# An antibody Fv against SufT, one mutant at a time

The surface that this antibody covered on SufT, a bacterial auxiliary factor in Fe-S protein maturation, spanned a helix, the loop after it and neighboring strands. It was rich in glutamate, with some hydrophobic side chains, accessible backbone and a lysine.

Target sequence: MDHEKTLDLGNQIVDKLKTVYDPEIPVNIYDLGLIYNISIDEQSVAHITMTLTAPNCPVAETLPVEVEETVMTIEGIEGCKVEITFDPPWTKDMMSEEAMLDLGFL

Starting Fv: VH: EVKLVESGGGLVQPGGSLTLSCATSGFTLSDHQMYWVRQTPEKRLEWVAYIKYDGSLKYYSDAVKGRFTISRDNAKNTLFLQMSRLKSEDTAVYYCARRNSQGLKYWGQGTSVTVSS VL: DVVMTQTPLSLPVSLGDQASISCRSSQSLVDSGYGGLAHWYLQKPGQSPKLLIYKTSNRVSGVPDRFSGSGSGTDFTLKISRVEAEDLGVYFCSQMPKPYEVTFGGGTKLEIK

Structure prediction before any mutation:
């Protein structure tokens, strides 16, 4: 896979993740800072490392599936895997400036 | 090259059991969700079962729910369909399939199951 | 619960004819990728099904441009502008109502008169 195609797929993944929302916080998961890493391997499988706002979050079982399904809508993606981690734990400082403004923290 | 090879089909009596295998190569099985699809003697295609890449989610068609179990051994690059309480309407060619963003892009050659007295 | 009704069940043609196959789903699905869009498979004699058209109108790489798909809502059509011998086989329309679920039409056998 060439560098330009990988960059394009990566940008499409970010755009798609901005359509996925945390059910408790009305901000998309990308601007909320839940996505720690996005990589696409040589076989066009997307590997996403993400967190949740809390370890006991009720969406722990459903949000990763929604992310995988959303990324699988992108032409050129052969598969998608999501890994949940709490290292580091999420903090509100991980939100984008736009998200902090939308929630009234700034 | 992605390759899927089904095996384990055969002739079985109603009420019997059979386990199908799908040997995979040319890709990392643990990265992919997998499907079983069957084709009846009338040539209709019917989805049978689904399994997530890590085995944490499994779904079945209503026609087989409670009788069939999909499973995977990612270390051995193998997908399974465990069939029990077989009925004549389960007679079909069984395919394993892998999805990509376009659909069920990759299919095996199929293995034939006949349920007959 | 989505039922796809495919017509005709058998389509006898002469080589070089245009062929048209219709597929109707029992309900309109919201387009969130595969839902609400139809996919088409061709199964040649003695072979497994092969994906031909995805998301209603997109040809899989290597599929000749004489194949075209169209439609929306519940009505979808596959057309072959000039049938060749290699196009003979059974065509299936399909939808994915859920990521784990696939529904297929009953099939259309394209065969020589």
């Amino acid at each position: 896979m060439d560098h330009e195609k990988t960059l394009d797929l990566g940008n499409q993944i970010v755009d798609k993740l901005k359509t996925v929302y945390d059910p408790e916080i009305p901000v998309n998961i990308y601007d909320l800072g839940l996505i720690y890493n996005i990589s696409i391997d040589e076989q066009s499988v997307a590997h996403i490392t993400m967190t949740l706002t809390a370890p006991n979050c009720p969406v722990a079982e459903t949000l990763p599936v929604e992310v995988e399904e959303t990324v699988m809508t992108i032409e050129g993606i052969e598969g998608c895997k999501v890994e949940i981690t709490f290292d580091p734990p999420w903090t509100k400082d991980m939100m984008s400036e736009e998200a902090m403004l939308d929630l009234g923290f700034l | 090259e992605v390759k899927l090879v089904e095996s384990g089909g055969g002739l079985v009596q109603p009420g019997g059991s059979l386990t199908l295998s799908c040997a995979t190569s040319g890709f990392t099985l643990s990265d992919h969700q997998m499907y079983w699809v069957r084709q009846t003697p009338e040539k209709r295609l019917e989805w049978v079962a689904y399994i997530k890449y890590d085995g944490s989610l499994k779904y079945y068609s209503d026609a087989v729910k409670g009788r069939f179990t999909i499973s995977r051994d990612n270390a051995k690059n193998t997908l399974f369909l465990q069939m029990s309480r077989l009925k004549s309407e389960d007679t079909a060619v069984y395919y394993c399939a892998r999805r990509n963003s376009q659909g069920l892009k990759y299919w095996g050659q199929g293995t034939s199951v006949t349920v007959s007295s | 619960d989505v039922v796809m009704t495919q017509t005709p069940l058998s389509l006898p043609v002469s080589l070089g004819d245009q062929a048209s196959i219709s597929c109707r789903s029992s309900q309109s699905l919201v387009d969130s990728g595969y839902g609400g869009l139809a996919h088409w498979y061709l199964q040649k004699p003695g072979q497994s099904p092969k994906l031909l058209i995805y998301k209603t109108s997109n040809r899989v790489s290597g599929v000749p441009d004489r194949f075209s798909g169209s439609g929306s809502g519940t009505d979808f059509t596959l057309k072959i502008s000039r049938v060749e011998a290699e196009d003979l086989g059974v065509y299936f329309c399909s939808q994915m109502p859920k990521p784990y679920e696939v529904t297929f039409g009953g099939g259309t056998k394209l065969e020589i008169k």

Numbering is sequential along each chain. Antibody residues are labeled VH or VL, and unlabeled residues belong to the target. Nothing was measured at the bench, so every structure and effect described here is a computed prediction.

In the starting complex, CDR-H1 and CDR-H2 of VH lay around Lys81 and Glu68, while CDR-H3 met the loop from Ile74 to Glu78. VL reached Glu69, Thr73 and Glu75. Each mutant was made from, and compared with, the best design so far, called the reference.

## VH S101P

VH Ser101, in CDR-H3, hydrogen-bonded to the backbone of Ile74 and Ile77, and its own main chain paired with that of Ile77. Proline here was predicted to weaken binding greatly, and the model could not place the mutant reliably. Proline lacks an amide hydrogen and restricts the backbone, which probably disrupted the pairing of the loops.

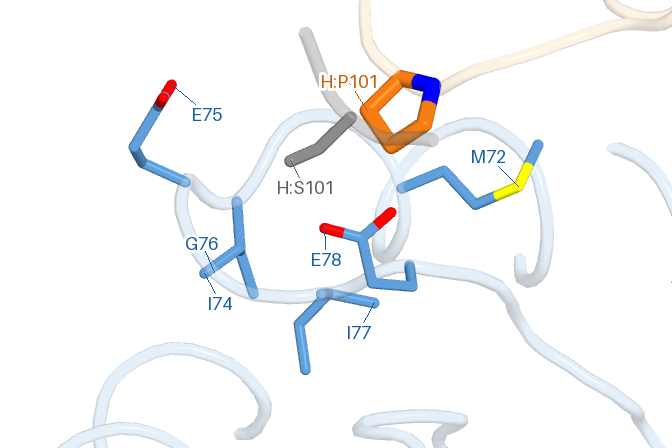
VH S101P beside the Ile74 to Glu78 loop, with the old side chain gray, the new one orange and target residues blue. Dashes in these pictures mark polar contacts in a single prediction; the discussion ignores those that don't recur across predictions.

## VH H32R/Y53H/R99G

VH His32 rested against Glu78 and bonded to its backbone. VH Tyr53 lay against Glu68 and Lys81, hydrogen-bonding to Glu68 and the Val82 backbone, while VH Arg99 only grazed Met72 and Glu78. The mutant was far less likely to bind, by the model, and its position was uncertain. Histidine may have been too short to replace the tyrosine, but any of the mutations could have been responsible.

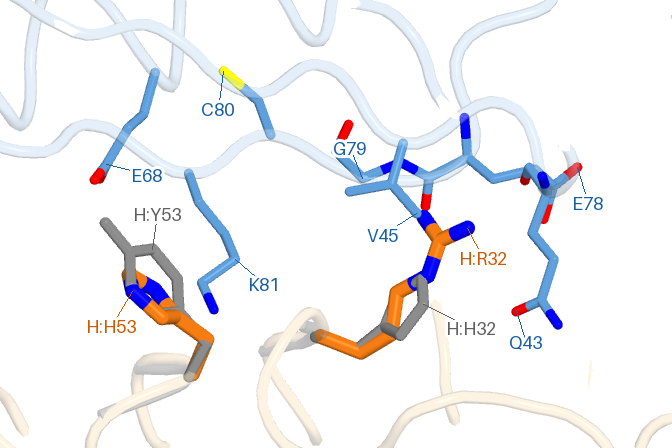
VH H32R/Y53H, laid onto the reference pose, near Glu68, Glu78 and Lys81.

## VH Y53F with VL S32T

This mutant removed the hydroxyl of VH Tyr53, the neighbor of Glu68, Lys81 and Val82, and changed VL Ser32, which had no steady contact in CDR-L1. Predicted affinity decreased sharply. VH Phe53 kept only its contact with Lys81, and VL Thr32 brushed Thr73. Losing the hydrogen bonds with no polar replacement was the likelier cause, though neither mutation was tested alone.

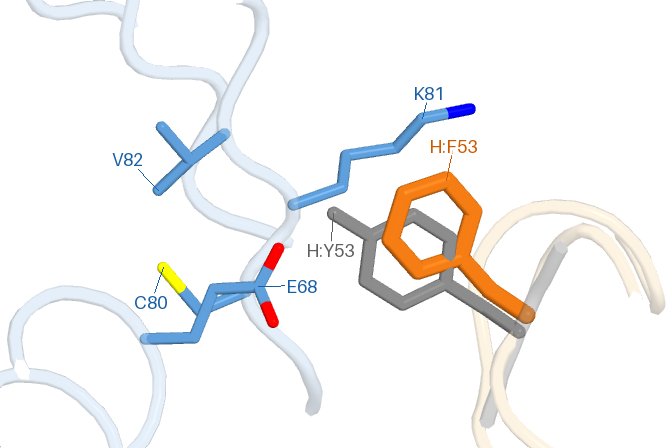
VH Y53F near Glu68, Lys81 and Val82.

## VH K52R/Y53D with VL P99Y

In CDR-H2, VH Lys52 formed a salt bridge with Glu68, and VH Tyr53 spanned Glu68, Lys81 and Val82. VL Pro99, in CDR-L3, touched Glu69. The combination was predicted to bind more tightly and became the reference.

VH Arg52 kept the salt bridge and reached Val65, while VL Tyr99 covered both Val65 and Glu69. VH Asp53 paired with Lys81 but sat near the like charge of Glu68. VH Asp31 lost its hold on Lys81, and VH His32 no longer rested against Glu78. Covering hydrophobic Val65 may have outweighed these costs, although no single mutation could be credited.

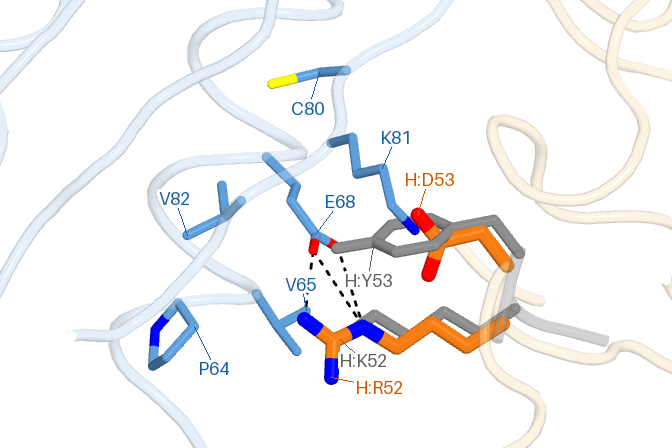
VH K52R/Y53D near Val65, Glu68 and Lys81.

## VH D53R/S101M

VH Asp53 paired with Lys81 close to Glu68, and VH Ser101 nestled against Ile77, bonding to the loop backbone. This mutant was a much poorer predicted binder, with no dependable docking geometry. Arginine may have been repelled by Lys81, and methionine could not reproduce the side-chain hydrogen bonds of serine.

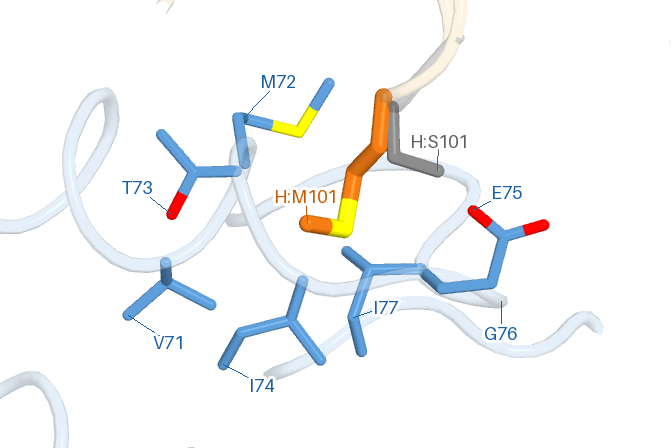
VH S101M, laid onto the reference pose, beside Met72 and the Ile74 to Ile77 loop.

## VH S101T with VL Y54W

Both original residues held the target loop: VH Ser101 at Ile74 and Ile77, and the framework residue VL Tyr54 through packing and a hydrogen bond at Glu75. The mutations were predicted to weaken binding severely, and no trustworthy complex emerged. Threonine branches right beside the backbone and tryptophan lacks the tyrosine hydroxyl, so either could have disturbed the fit.

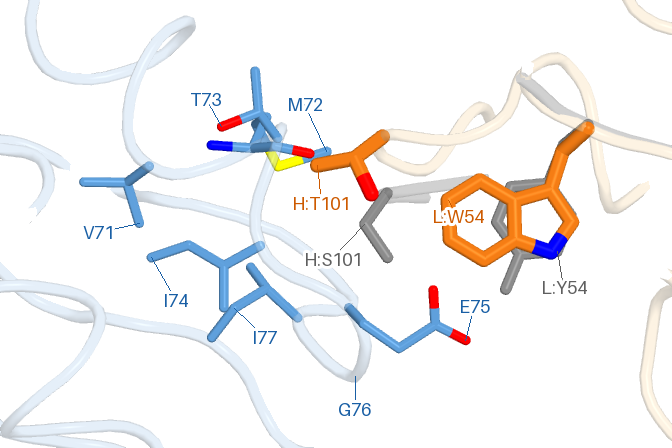
VH S101T, laid onto the reference pose, near Ile74, Glu75 and Ile77.

## VH S101Y

Here tyrosine alone replaced VH Ser101, with its hydrogen bonds to the backbone of Ile74 and Ile77. Predicted affinity increased, and the mutation was carried forward.

VH Tyr101 gave up the side-chain hydrogen bonds but preserved the main-chain pairing with Ile77, and it lay along Glu75, Gly76 and Ile77. VH Arg99 also settled against Met72. Because glycine has no side chain, the loop plausibly offered an open surface that a flat ring covered better than serine did.

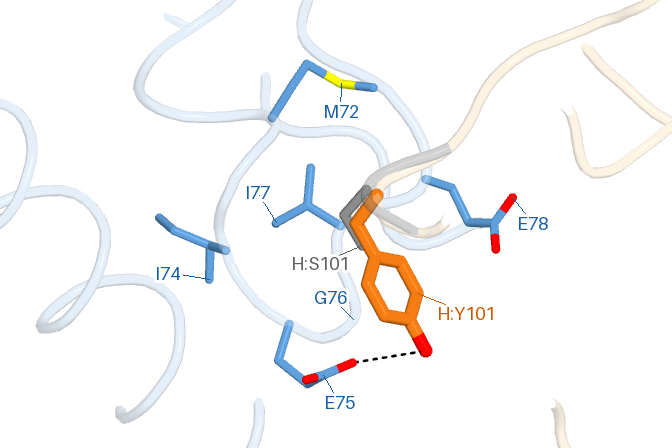
VH S101Y along Glu75, Gly76 and Ile77.

## VH R99K/Y101N with VL Y99F

VH Arg99 now formed a salt bridge with Glu69 and touched Met72, VH Tyr101 covered the loop, and VL Tyr99 lay over Val65 and Glu69. By the model, the mutant was much less likely to bind, and its placement was unresolved. Losing the ring at VH position 101 was a plausible cause, but its effect could not be separated from the two conservative mutations.

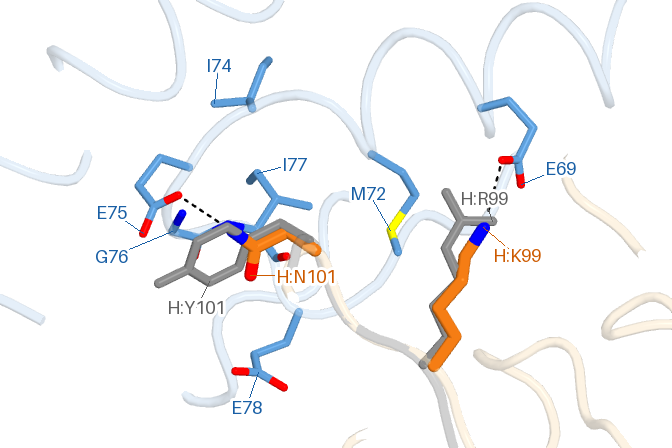
VH R99K/Y101N near Glu69, Met72 and the Ile74 to Glu78 loop.

## VH Q33R/D53Y

VH Gln33, in CDR-H1, hydrogen-bonded to Glu69, while VH Asp53 sat between Lys81 and Glu68. Together the mutations were predicted to strengthen binding, and this mutant became the reference.

VH Arg33 formed salt bridges with Glu68 and Glu69, leaned on Met72 and bonded to the Cys80 backbone. The restored VH Tyr53 recovered its original contacts. VH Asp31 regained Lys81 and VH His32 bonded to the Glu78 backbone, although VH Arg52 left Val65 and VH Arg99 left Met72. Adding a positive charge and removing a negative one probably both suited the acidic helix.

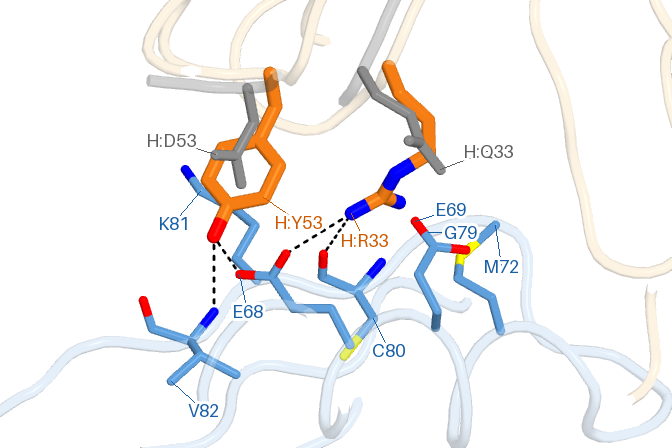
VH Q33R/D53Y among Glu68, Glu69, Met72, Cys80 and Lys81.

## VH D31Y/Y101N with VL G33D

VH Asp31 touched Val45 and paired with Lys81, despite the nearby like charge of Asp41. VH Tyr101 covered Ile74 through Ile77, and VL Gly33 skimmed Thr73. The mutant was predicted to bind far more weakly.

VH Tyr31 contacted Val45, His47 and Lys81 without a salt bridge, VH Asn101 held only the Ile74 backbone, and VL Asp33 grazed Thr70 and Thr73. VH Thr28 gained a bond to Gln43, but VH Ser30 released Lys81 and VH Tyr106 released Glu78. A looser grip on both strand and loop likely explained the decline.

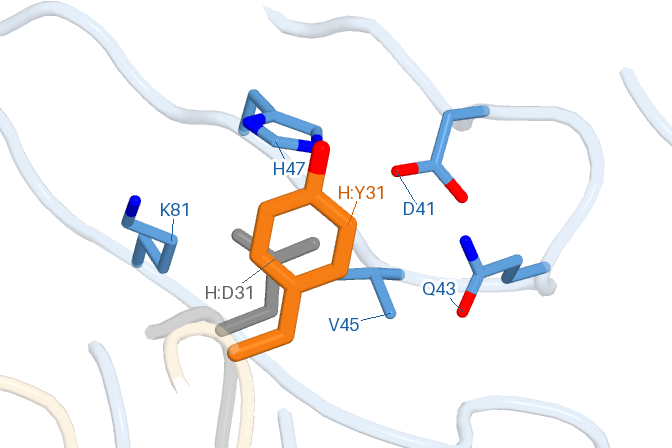
VH D31Y near Asp41, Val45, His47 and Lys81.

## VH Y101F

This mutation removed only the hydroxyl from VH Tyr101, which lay along Ile74 through Ile77. Predicted affinity was essentially unchanged, and the reference kept its tyrosine. VH Phe101 made the same contacts, including the main-chain bond to Ile77, suggesting that the ring mattered and the hydroxyl was dispensable.

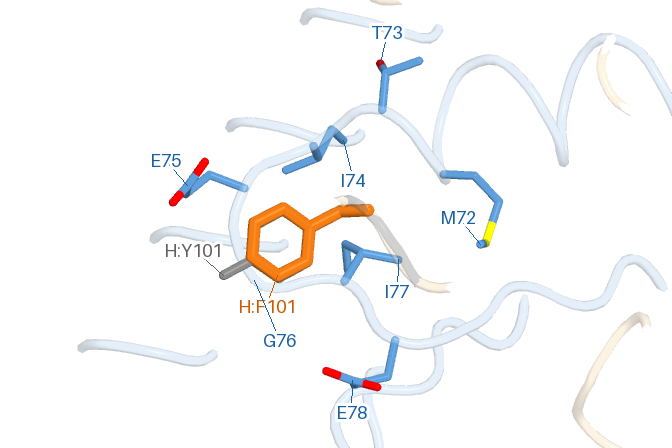
VH Y101F along Ile74, Glu75, Gly76 and Ile77.

## VH H32R/R52H

VH His32 held Glu78, and VH Arg52 paired with Glu68. Exchanging their residue types gave a far poorer predicted binder. VH Arg32 made only glancing contacts with Gln43, Val45 and Glu78, and VH His52 offered Glu68 a hydrogen bond in place of a salt bridge. VH Arg99 regained Met72, but VH Arg33 lost its bonds to Glu69 and Cys80, and VH Ser30 lost Lys81. Positive charge apparently needed precise placement.

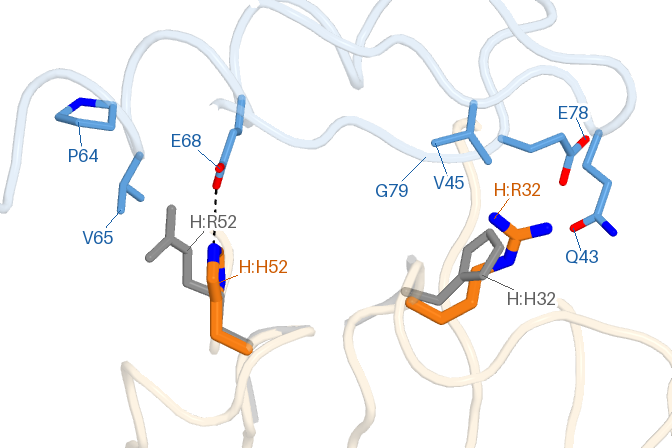
VH H32R/R52H near Val45, Glu68 and Glu78.

## VH Y53W/R99D with VL Y99K

VH Tyr53 spanned Glu68, Lys81 and Val82, VH Arg99 paired with Glu69, and VL Tyr99 covered Val65 and Glu69. Predicted affinity decreased steeply.

VH Trp53 still bonded to Glu68 and touched Lys81 and Glu83, while VH Arg52 picked up Val65 and the Val82 backbone. VH Asp99 lost the salt bridge, and VL Lys99 touched only Glu69. VH Arg33 let go of Glu68 and Cys80, and VH Tyr101 lost its main-chain bond. Reversing a charge near the acidic helix may have contributed to this rearrangement.

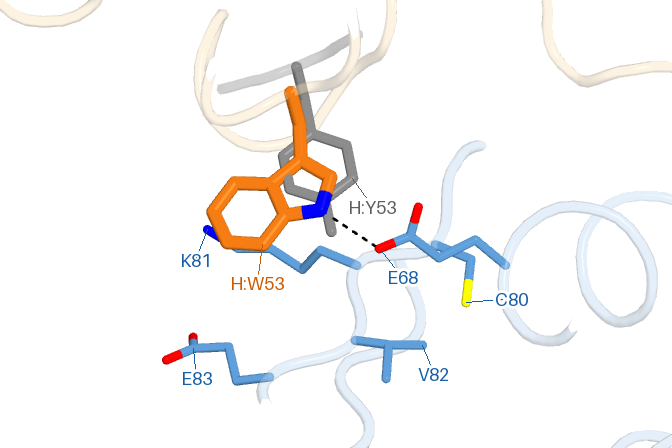
VH Y53W near Glu68, Lys81, Val82 and Glu83.

## VH R33E/N100L

VH Arg33 engaged Glu68, Glu69, Met72 and Cys80, while VH Asn100 lay against Glu78 and hydrogen-bonded to it. The model rated this mutant far less likely to bind and found no convincing arrangement for it. Glutamate would presumably have been repelled by the helix, and leucine could not hydrogen-bond to Glu78 through its side chain.

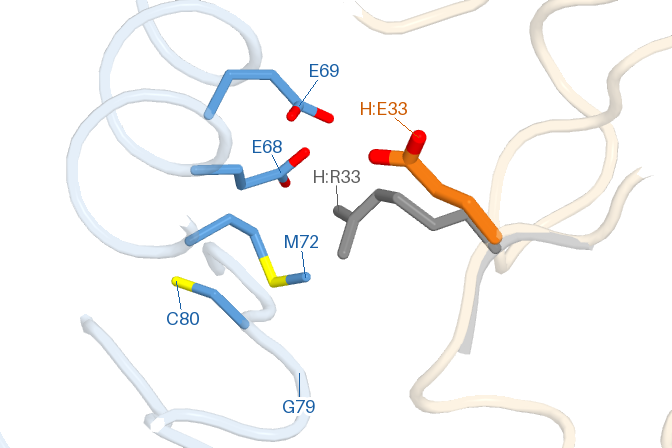
VH R33E, laid onto the reference pose, near Glu68, Glu69 and Met72.

## VH R99K/Y101D

VH Arg99 paired with Glu69, and VH Tyr101 covered the loop. The mutant was predicted to bind much more weakly. VH Lys99 kept the salt bridge, and VH Asp101 touched Ile74 and Glu75 while bonding to the backbone of Gly76 and Ile77. VH Arg33 shifted from Met72 toward Glu69, and VH Tyr106 packed less closely with Glu78. Trading a ring for a negative charge on an acidic loop was the more plausible cause.

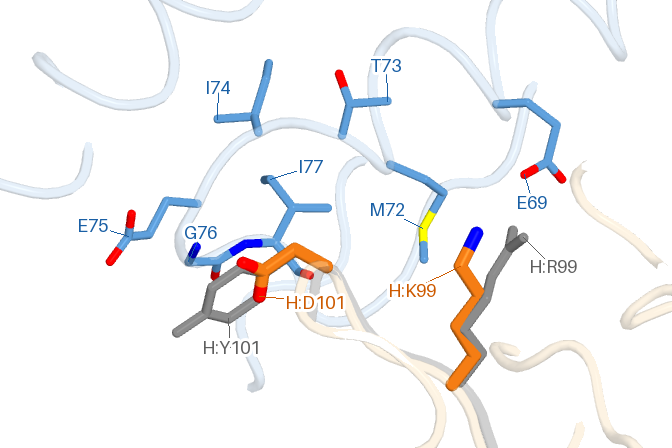
VH R99K/Y101D near Glu69 and the Ile74 to Ile77 loop.

## VH R33E/L57Y

VH Arg33 bridged Glu68 and Glu69, whereas VH Leu57, in CDR-H2, scarcely reached Val65. These mutations were predicted to weaken binding drastically and left the pose in doubt. Both mutants containing VH R33E behaved this way, which pointed to charge repulsion without isolating it.

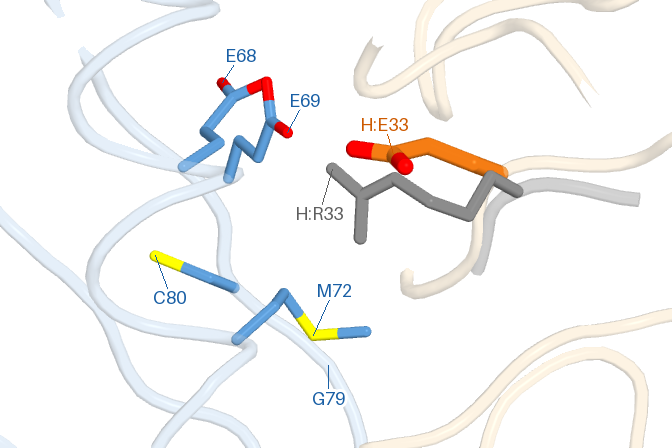
VH R33E near Glu68, Glu69, Met72 and Cys80.

## VH R52P/L57I with VL Y34D

VH Arg52 paired with Glu68, VH Leu57 grazed Val65, and VL Tyr34, in CDR-L1, rested against Glu69. The result was a much poorer predicted binder that the model could not dock with confidence. Proline removed a charge partner and may have distorted CDR-H2, while aspartate brought negative charge toward Glu69.

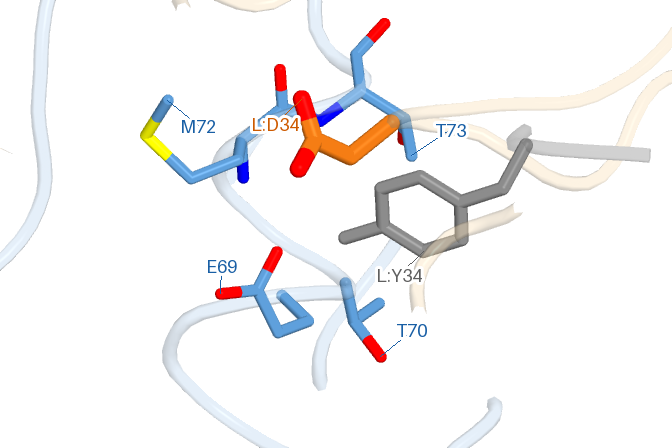
VL Y34D, laid onto the reference pose, near Glu69, Thr70 and Thr73.

## The final design and what the predictions favored

The best design carried VH Q33R/K52R/S101Y and VL P99Y. It was a far better predicted binder than the starting Fv, and its interface was modelled with confidence.

Final Fv: VH: EVKLVESGGGLVQPGGSLTLSCATSGFTLSDHRMYWVRQTPEKRLEWVAYIRYDGSLKYYSDAVKGRFTISRDNAKNTLFLQMSRLKSEDTAVYYCARRNYQGLKYWGQGTSVTVSS VL: DVVMTQTPLSLPVSLGDQASISCRSSQSLVDSGYGGLAHWYLQKPGQSPKLLIYKTSNRVSGVPDRFSGSGSGTDFTLKISRVEAEDLGVYFCSQMPKYYEVTFGGGTKLEIK

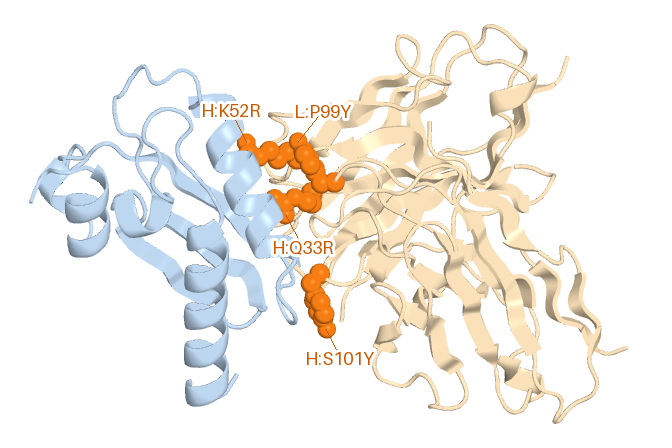
The final complex, with the target pale blue, the Fv pale orange and side chains that differ from the start as orange spheres.

On the helix, the predictions favored long, positive side chains facing Glu68 and Glu69, supplied by VH Arg33, Arg52 and Arg99, with VL Tyr34 and Tyr99 covering Glu69 and the latter also Val65. At the strand, they favored VH Tyr53, whose hydroxyl could reach Glu68 and Val82, with VH Asp31 paired to Lys81.

On the loop, they favored an aromatic ring at VH position 101, either tyrosine or phenylalanine, with the main-chain bond to Ile77 intact. This was the only gain traced to a single mutation. Polar partners completed the interface: VH His32, Arg98, Asn100 and Tyr106 around Glu78, and VL Tyr54 at Glu75.

The predictions argued against proline at VH position 101 and, less directly because the mutations came in groups, against new acidic residues facing the glutamates, non-aromatic replacements for VH Tyr101, and removing hydrogen bonds or salt bridges without supplying a substitute.